Nanobody mutants against a pyridoxamine 5'-phosphate oxidase domain protein

The target was the pyridoxamine 5'-phosphate oxidase N-terminal domain-containing protein from Microbacteriaceae.

Target sequence: MLTDDARSFLSEYHLATLSTVGRSGRVHAVPVGFTYEDGVVRVIGSRGTQKFVNAARSGRASICSVDGGRWISFEGTARVSDDADAVAHAVDLYAARYRQPRVNPDRVVLEIAVERTLGSAALRA

Starting nanobody, numbered sequentially along the chain: QWQLVESGGGLVQAGGSLRLSCTASGFTVSTFIMGWYRQTAGNEREWVAFISKWGATNYADSVKGRFTISRDNAKNTVYLQMNSLKPEDTAVYYCAAFSYEGGKHLRYWGQGTPVTVSS

The predicted pose of the binder on its target:
Amino acid sequence: MLTDDARSFLSEYHLATLSTVGRSGRVHAVPVGFTYEDGVVRVIGSRGTQKFVNAARSGRASICSVDGGRWISFEGTARVSDDADAVAHAVDLYAARYRQPRVNPDRVVLEIAVERTLGSAALRA
Amino acid sequence: QWQLVESGGGLVQAGGSLRLSCTASGFTVSTFIMGWYRQTAGNEREWVAFISKWGATNYADSVKGRFTISRDNAKNTVYLQMNSLKPEDTAVYYCAAFSYEGGKHLRYWGQGTPVTVSS
């Protein structure tokens, strides 16, 4: 269960580092926008980019968002979907938090079913 | 049986204010992400503002600082207070509610309420 401060943090404009593991075991880390809803983290982007290739192969991903001393980290089971309904929902959530994303016919969504949550004291339940 | 009904649109001079209302029936507004979009002729609907289930708000850059979204749970109503209106705010404004159930993305729209801002 998220604290009120965590809900506020997740509504504010904060990017995150998405960490995924490549086929050789190497860690790949890139900045992303993300949304959180009911235990699911979503990241939208173009199909075939390294973060999505890694997440689809390994089935795992971690995301960490930091603003000064405030931070939250989510880890869990990952899947990448090109399902039109899944992508449309993720786009609406992204727009609600950040801005309407540009038109992208190659868009997919990475969904992380959250299994562990870490964070600074104010953001932890 | 879900309905969203907008009201409060009209003609206003630049620099003026309007408050739009969106009343829901068939569901409780506090259990959904609610938002406002707007549409000009020949263009796609543009998001304007969102309010989350727990009351956090977000705005498009073009309206930030001028528009405020709010929610009255007792009246099952979401509002858009529009201040310092500009001619480019002229549009039909639509209320929206989001649901994702059984793998289906559902976005429910109201009928729209027109706003015209004259110079």

All structures and binding outcomes here are predictions from a modeled interface, not measurements.

The first mutant added N58Y and F98H to the starting design, the initial template (the best design so far). In CDR2, N58 had packed against target A96 and R97 and hydrogen-bonded to their backbone, while F98 in CDR3 had rested on target D92. With both mutations, predicted binding worsened sharply. No reliable pose emerged, and neither mutation could be blamed individually.

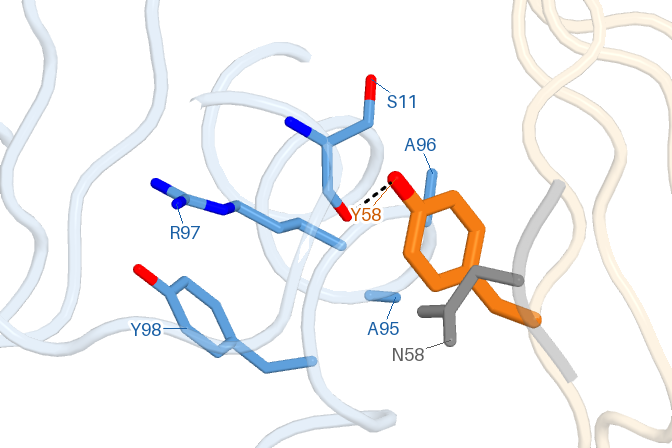
N58Y near target S11 and A95 to Y98, with the old side chain gray, the new one orange and target residues blue. These views use one predicted model apiece and draw its polar contacts as dashes; only those that persist from model to model count as bonds in the text.

F98D and K104H changed two CDR3 residues that had, respectively, packed against target D92 and grazed target D85. They yielded a binder predicted to grip far less firmly than the template. It could not be placed with confidence, possibly because the new aspartate was repelled by target D92.

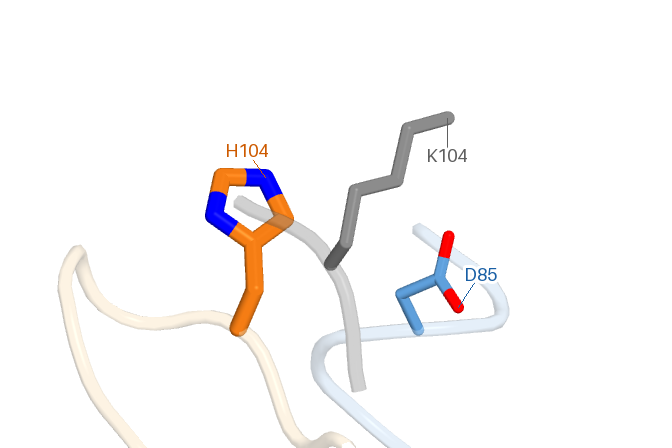
K104H near target D85, with the mutant overlaid on the template's pose.

K104H was then made alone, replacing the lysine that had brushed target D85. Predicted binding resembled the template's. The histidine made the same marginal contact, although binder H105 lost its backbone hydrogen bond to target D85. This tolerance pointed to F98D as the main problem in the preceding pair.

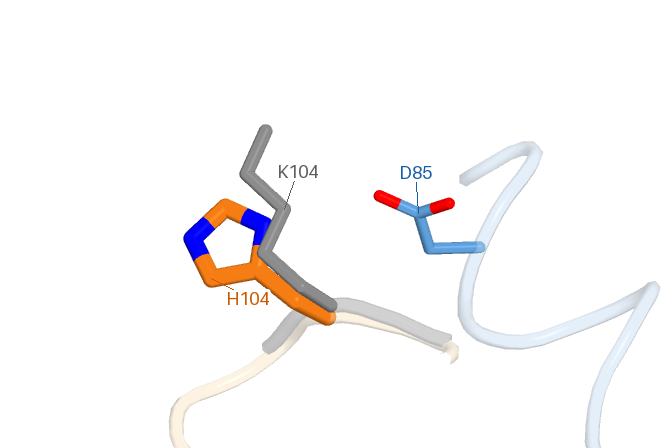
K104H beside target D85.

W54E replaced a CDR2 tryptophan that had lain against target R7 and hydrogen-bonded to target S11. In the model, binding held. Glutamate kept the packing but lost the hydrogen bond, suggesting that neither that bond nor the large ring was essential.

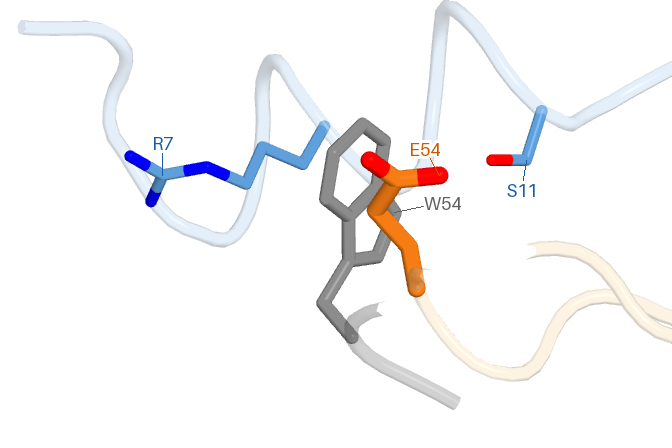
W54E with target R7 and S11.

N58D put an acid in place of the amide that had bonded to the backbone of target A96 and R97. The resulting binder was expected to grip much less firmly than the template, and it had no dependable pose. Aspartate is about the size of asparagine, but its charged side chain cannot donate a hydrogen bond, so it probably suited the backbone carbonyls poorly.

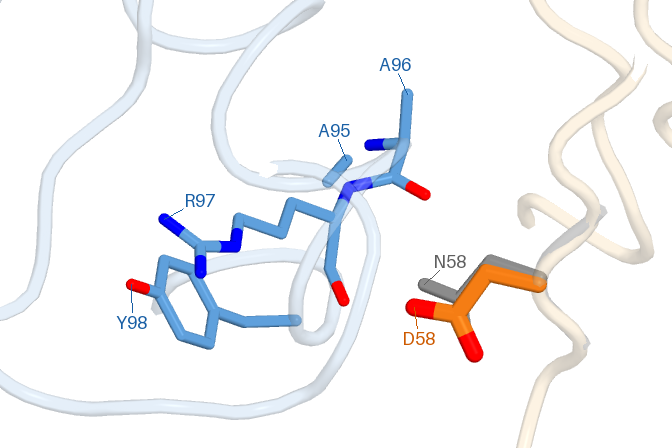
N58D overlaid on the template's pose, beside target A95 to Y98.

N58W and R107H replaced the same asparagine and a CDR3 arginine that had formed a salt bridge with target D92. Computed binding trailed the template's by a wide margin, with no trustworthy pose. Tryptophan may have crowded the target backbone, and a mostly neutral histidine would be a poor substitute in a salt bridge, but the effects were not separated.

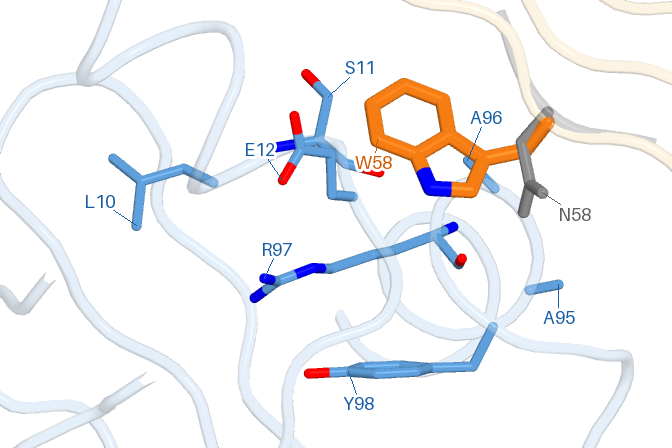
N58W overlaid on the template's pose, near target L10 to E12 and A95 to Y98.

N58M placed a flexible, nonpolar side chain where asparagine had met target A96 and R97. Predicted binding fell steeply, and the pose was uncertain. Like aspartate, methionine has no side-chain donor, which supported the idea that this position needed a compact, hydrogen-bonding amide.

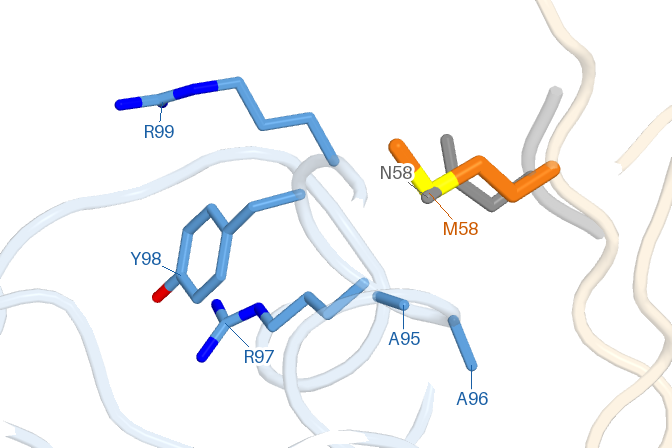
N58M beside target A95 to R99.

Y100N removed a CDR3 ring that had covered target D85, A86 and H89. It gave a binder modeled to grip about as firmly as the template. N100 packed only against target H89, binder H105 lost its backbone bond to target D85, and framework W47 lost contact with target R99. The contacts did not explain why these losses cost so little.

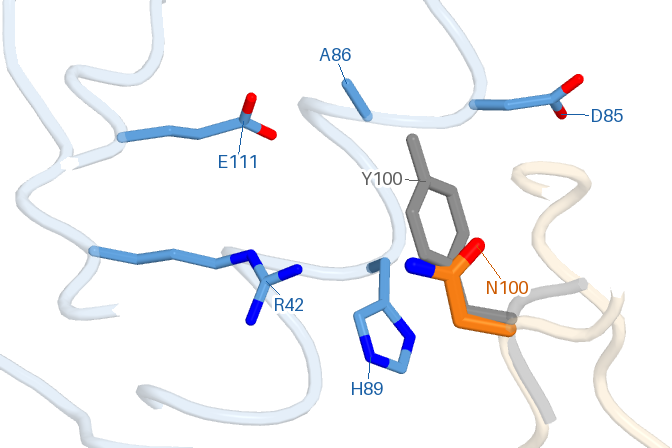
Y100N with target R42, D85, A86, H89 and E111.

F98M and S99N changed CDR3 neighbors, the first of which had leaned on target D92 while the second skimmed target H89. Predicted binding surpassed the template's, and this mutant became the new template. Both contacts persisted, binder I33 gained packing against target D92, and binder N58 lost its bond to the backbone of target R97. Flexible methionine may have let the surfaces settle closer, though neither mutation was tested alone.

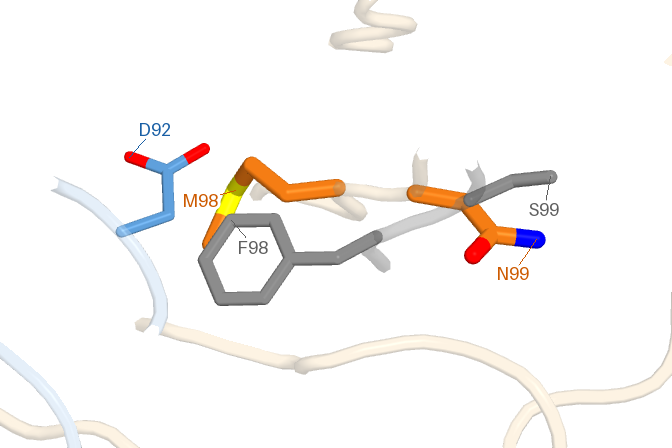
The F98M, S99N mutant near target D92.

F50V shrank a CDR2 side chain that had contacted target A95 and A96. Modeled binding improved, and the mutation was carried forward. Valine touched only target A96. A smaller hydrophobic group perhaps fitted more easily against the end of this helix.

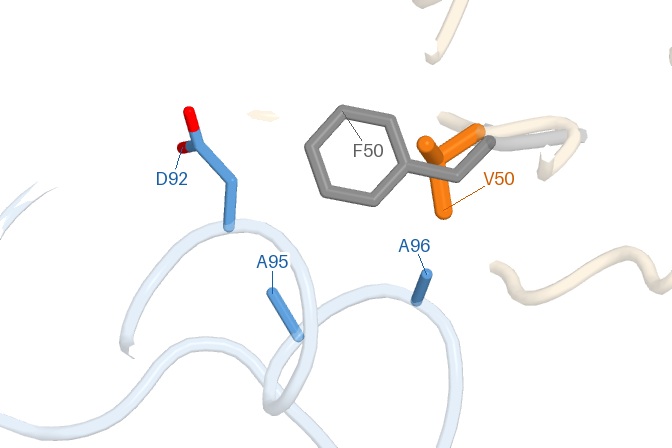
F50V with target D92, A95 and A96.

M34T and H105G came next. M34 in CDR1 had made no lasting target contact, whereas H105 in CDR3 had packed against target D85, A88 and H89 and hydrogen-bonded to D85 and D92. The pair yielded a binder predicted to grip less firmly than the template. G105 kept only the backbone bond to target D85, and a salt bridge the template had between binder K104 and that aspartate disappeared. Removing the histidine ring was the likelier cause, although M34T may have contributed.

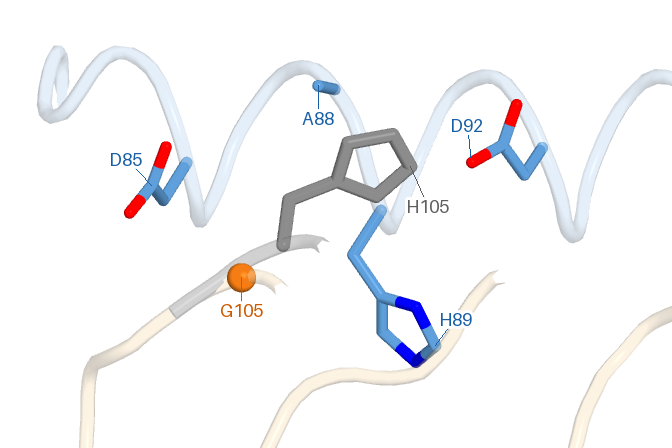
H105G with target D85, A88, H89 and D92.

S52V and E101L replaced a CDR2 serine that had just reached target A96 and a CDR3 glutamate with no consistent contact. Computed binding exceeded the template's, and both mutations joined the template. Neither new side chain added contacts, but binder K53 gained a salt bridge with target D38 while binder K104 lost its bridge to target D85. The benefit may have been indirect, through a loop shift or less negative charge near an acidic surface, and could not be assigned to either mutation.

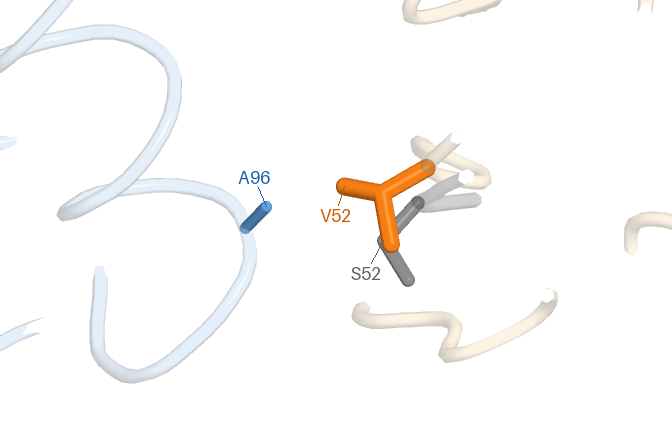
S52V beside target A96.

K53Q and N58D both fell in CDR2. K53 had formed salt bridges with target E37 and D38, and N58, still against target A96, by now bonded to the backbone of target A95 and Y98. Predicted binding deteriorated greatly, leaving no reliable pose. N58D alone had done similar damage earlier, so the cost of losing the lysine remained unknown.

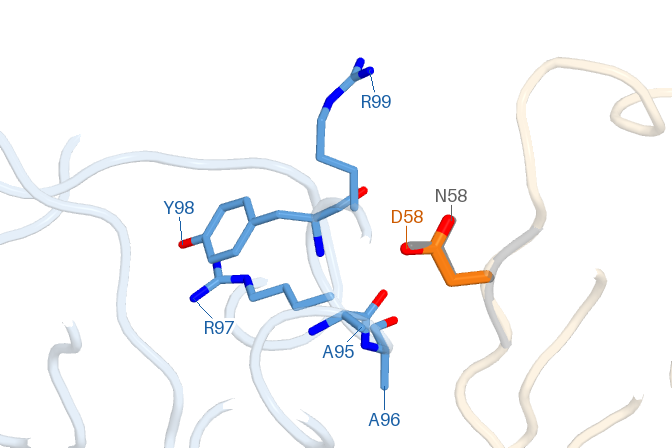
N58D overlaid on the template's pose, near target A95 to R99.

Y100F and H105Q altered two CDR3 residues that had shared target D85 and H89, with the tyrosine also reaching target A86 and the histidine target A88 and D92. The resulting binder was expected to hold on far more weakly than the template, and its placement was uncertain. Since position 100 had tolerated asparagine, suspicion fell mainly on the loss of the histidine.

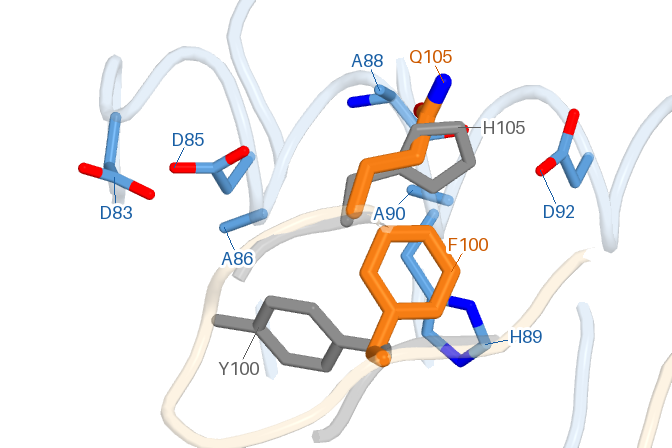
Y100F and H105Q overlaid on the template's pose, near target D85, A86, A88, H89 and D92.

W54Q and N58Y replaced the tryptophan then lying against target R7 and E37 and the asparagine bonded to the backbone of target A95 and Y98. Modeled binding lagged far behind the template's, without a credible pose. Position 54 had accepted glutamate, so a bulky tyrosine disrupting the backbone bonds was the more plausible cause.

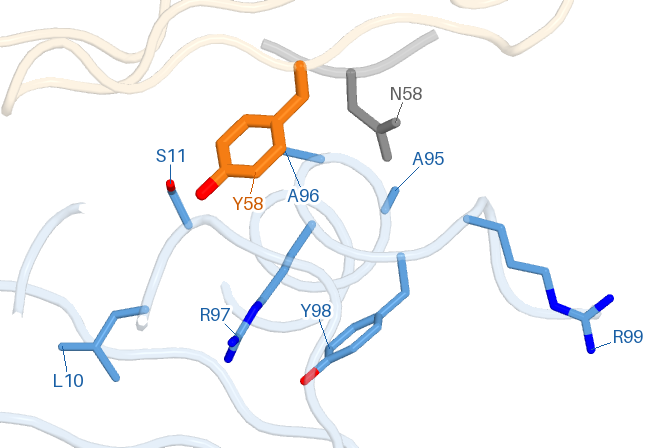
N58Y near target L10, S11 and A95 to R99.

I33L and Y100F changed a CDR1 residue that by then only brushed target H89, D92 and L93, and the tyrosine on target D85, A86 and H89. Predicted binding worsened, and the template was kept. L33 packed against target D92, F100 retained the tyrosine's partners, and binder K104 regained its salt bridge to target D85. These contacts did not account for the decline.

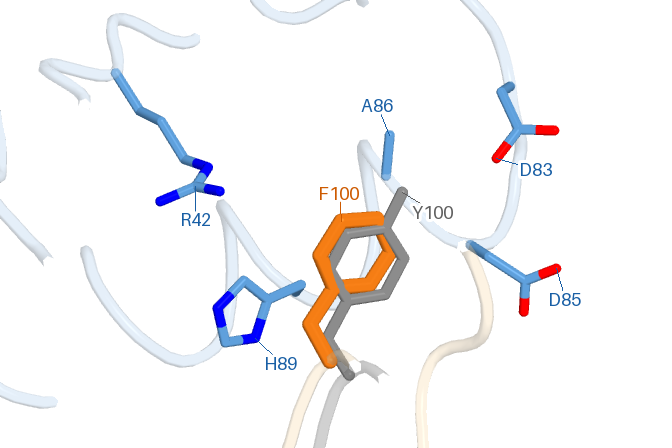
Y100F with target R42, D83, D85, A86 and H89.

The best design overall carried F50V, S52V, F98M, S99N and E101L. It had a confidently modeled interface and was predicted to bind far better than the starting nanobody.

Final sequence: QWQLVESGGGLVQAGGSLRLSCTASGFTVSTFIMGWYRQTAGNEREWVAVIVKWGATNYADSVKGRFTISRDNAKNTVYLQMNSLKPEDTAVYYCAAMNYLGGKHLRYWGQGTPVTVSS

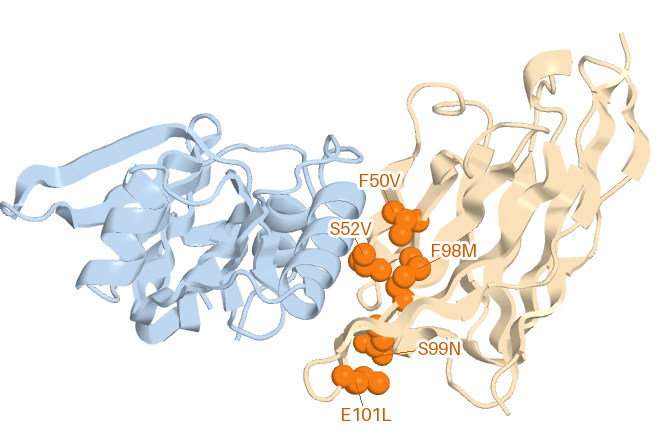
The whole final complex, with the target pale blue, the binder pale orange and side chains that differ from the start as orange spheres.

Most clearly, the predictions favored asparagine at binder position 58, a small neutral donor for the backbone where the target's helix ends. Every mutant with an acidic, aromatic or nonpolar residue there fared far worse. Along that helix, they favored keeping binder H105 against target D85, A88, H89 and D92, and binder R107 paired with target D92. Binder K53 supplied another positive charge for target E37 and D38. These three binder residues were changed only alongside others, so the case for each was less direct.

For packing, the predictions favored a small hydrophobic valine at binder position 50, and methionine at 98 together with asparagine at 99. The S52V and E101L pair also helped despite little direct contact. Binder W54 and Y100 remained in the interface but had tolerated glutamate and asparagine, respectively. Beyond protecting binder N58, the predictions argued against an acid at binder position 98 facing target D92, against removing the ring of binder H105, and against combining I33L with Y100F.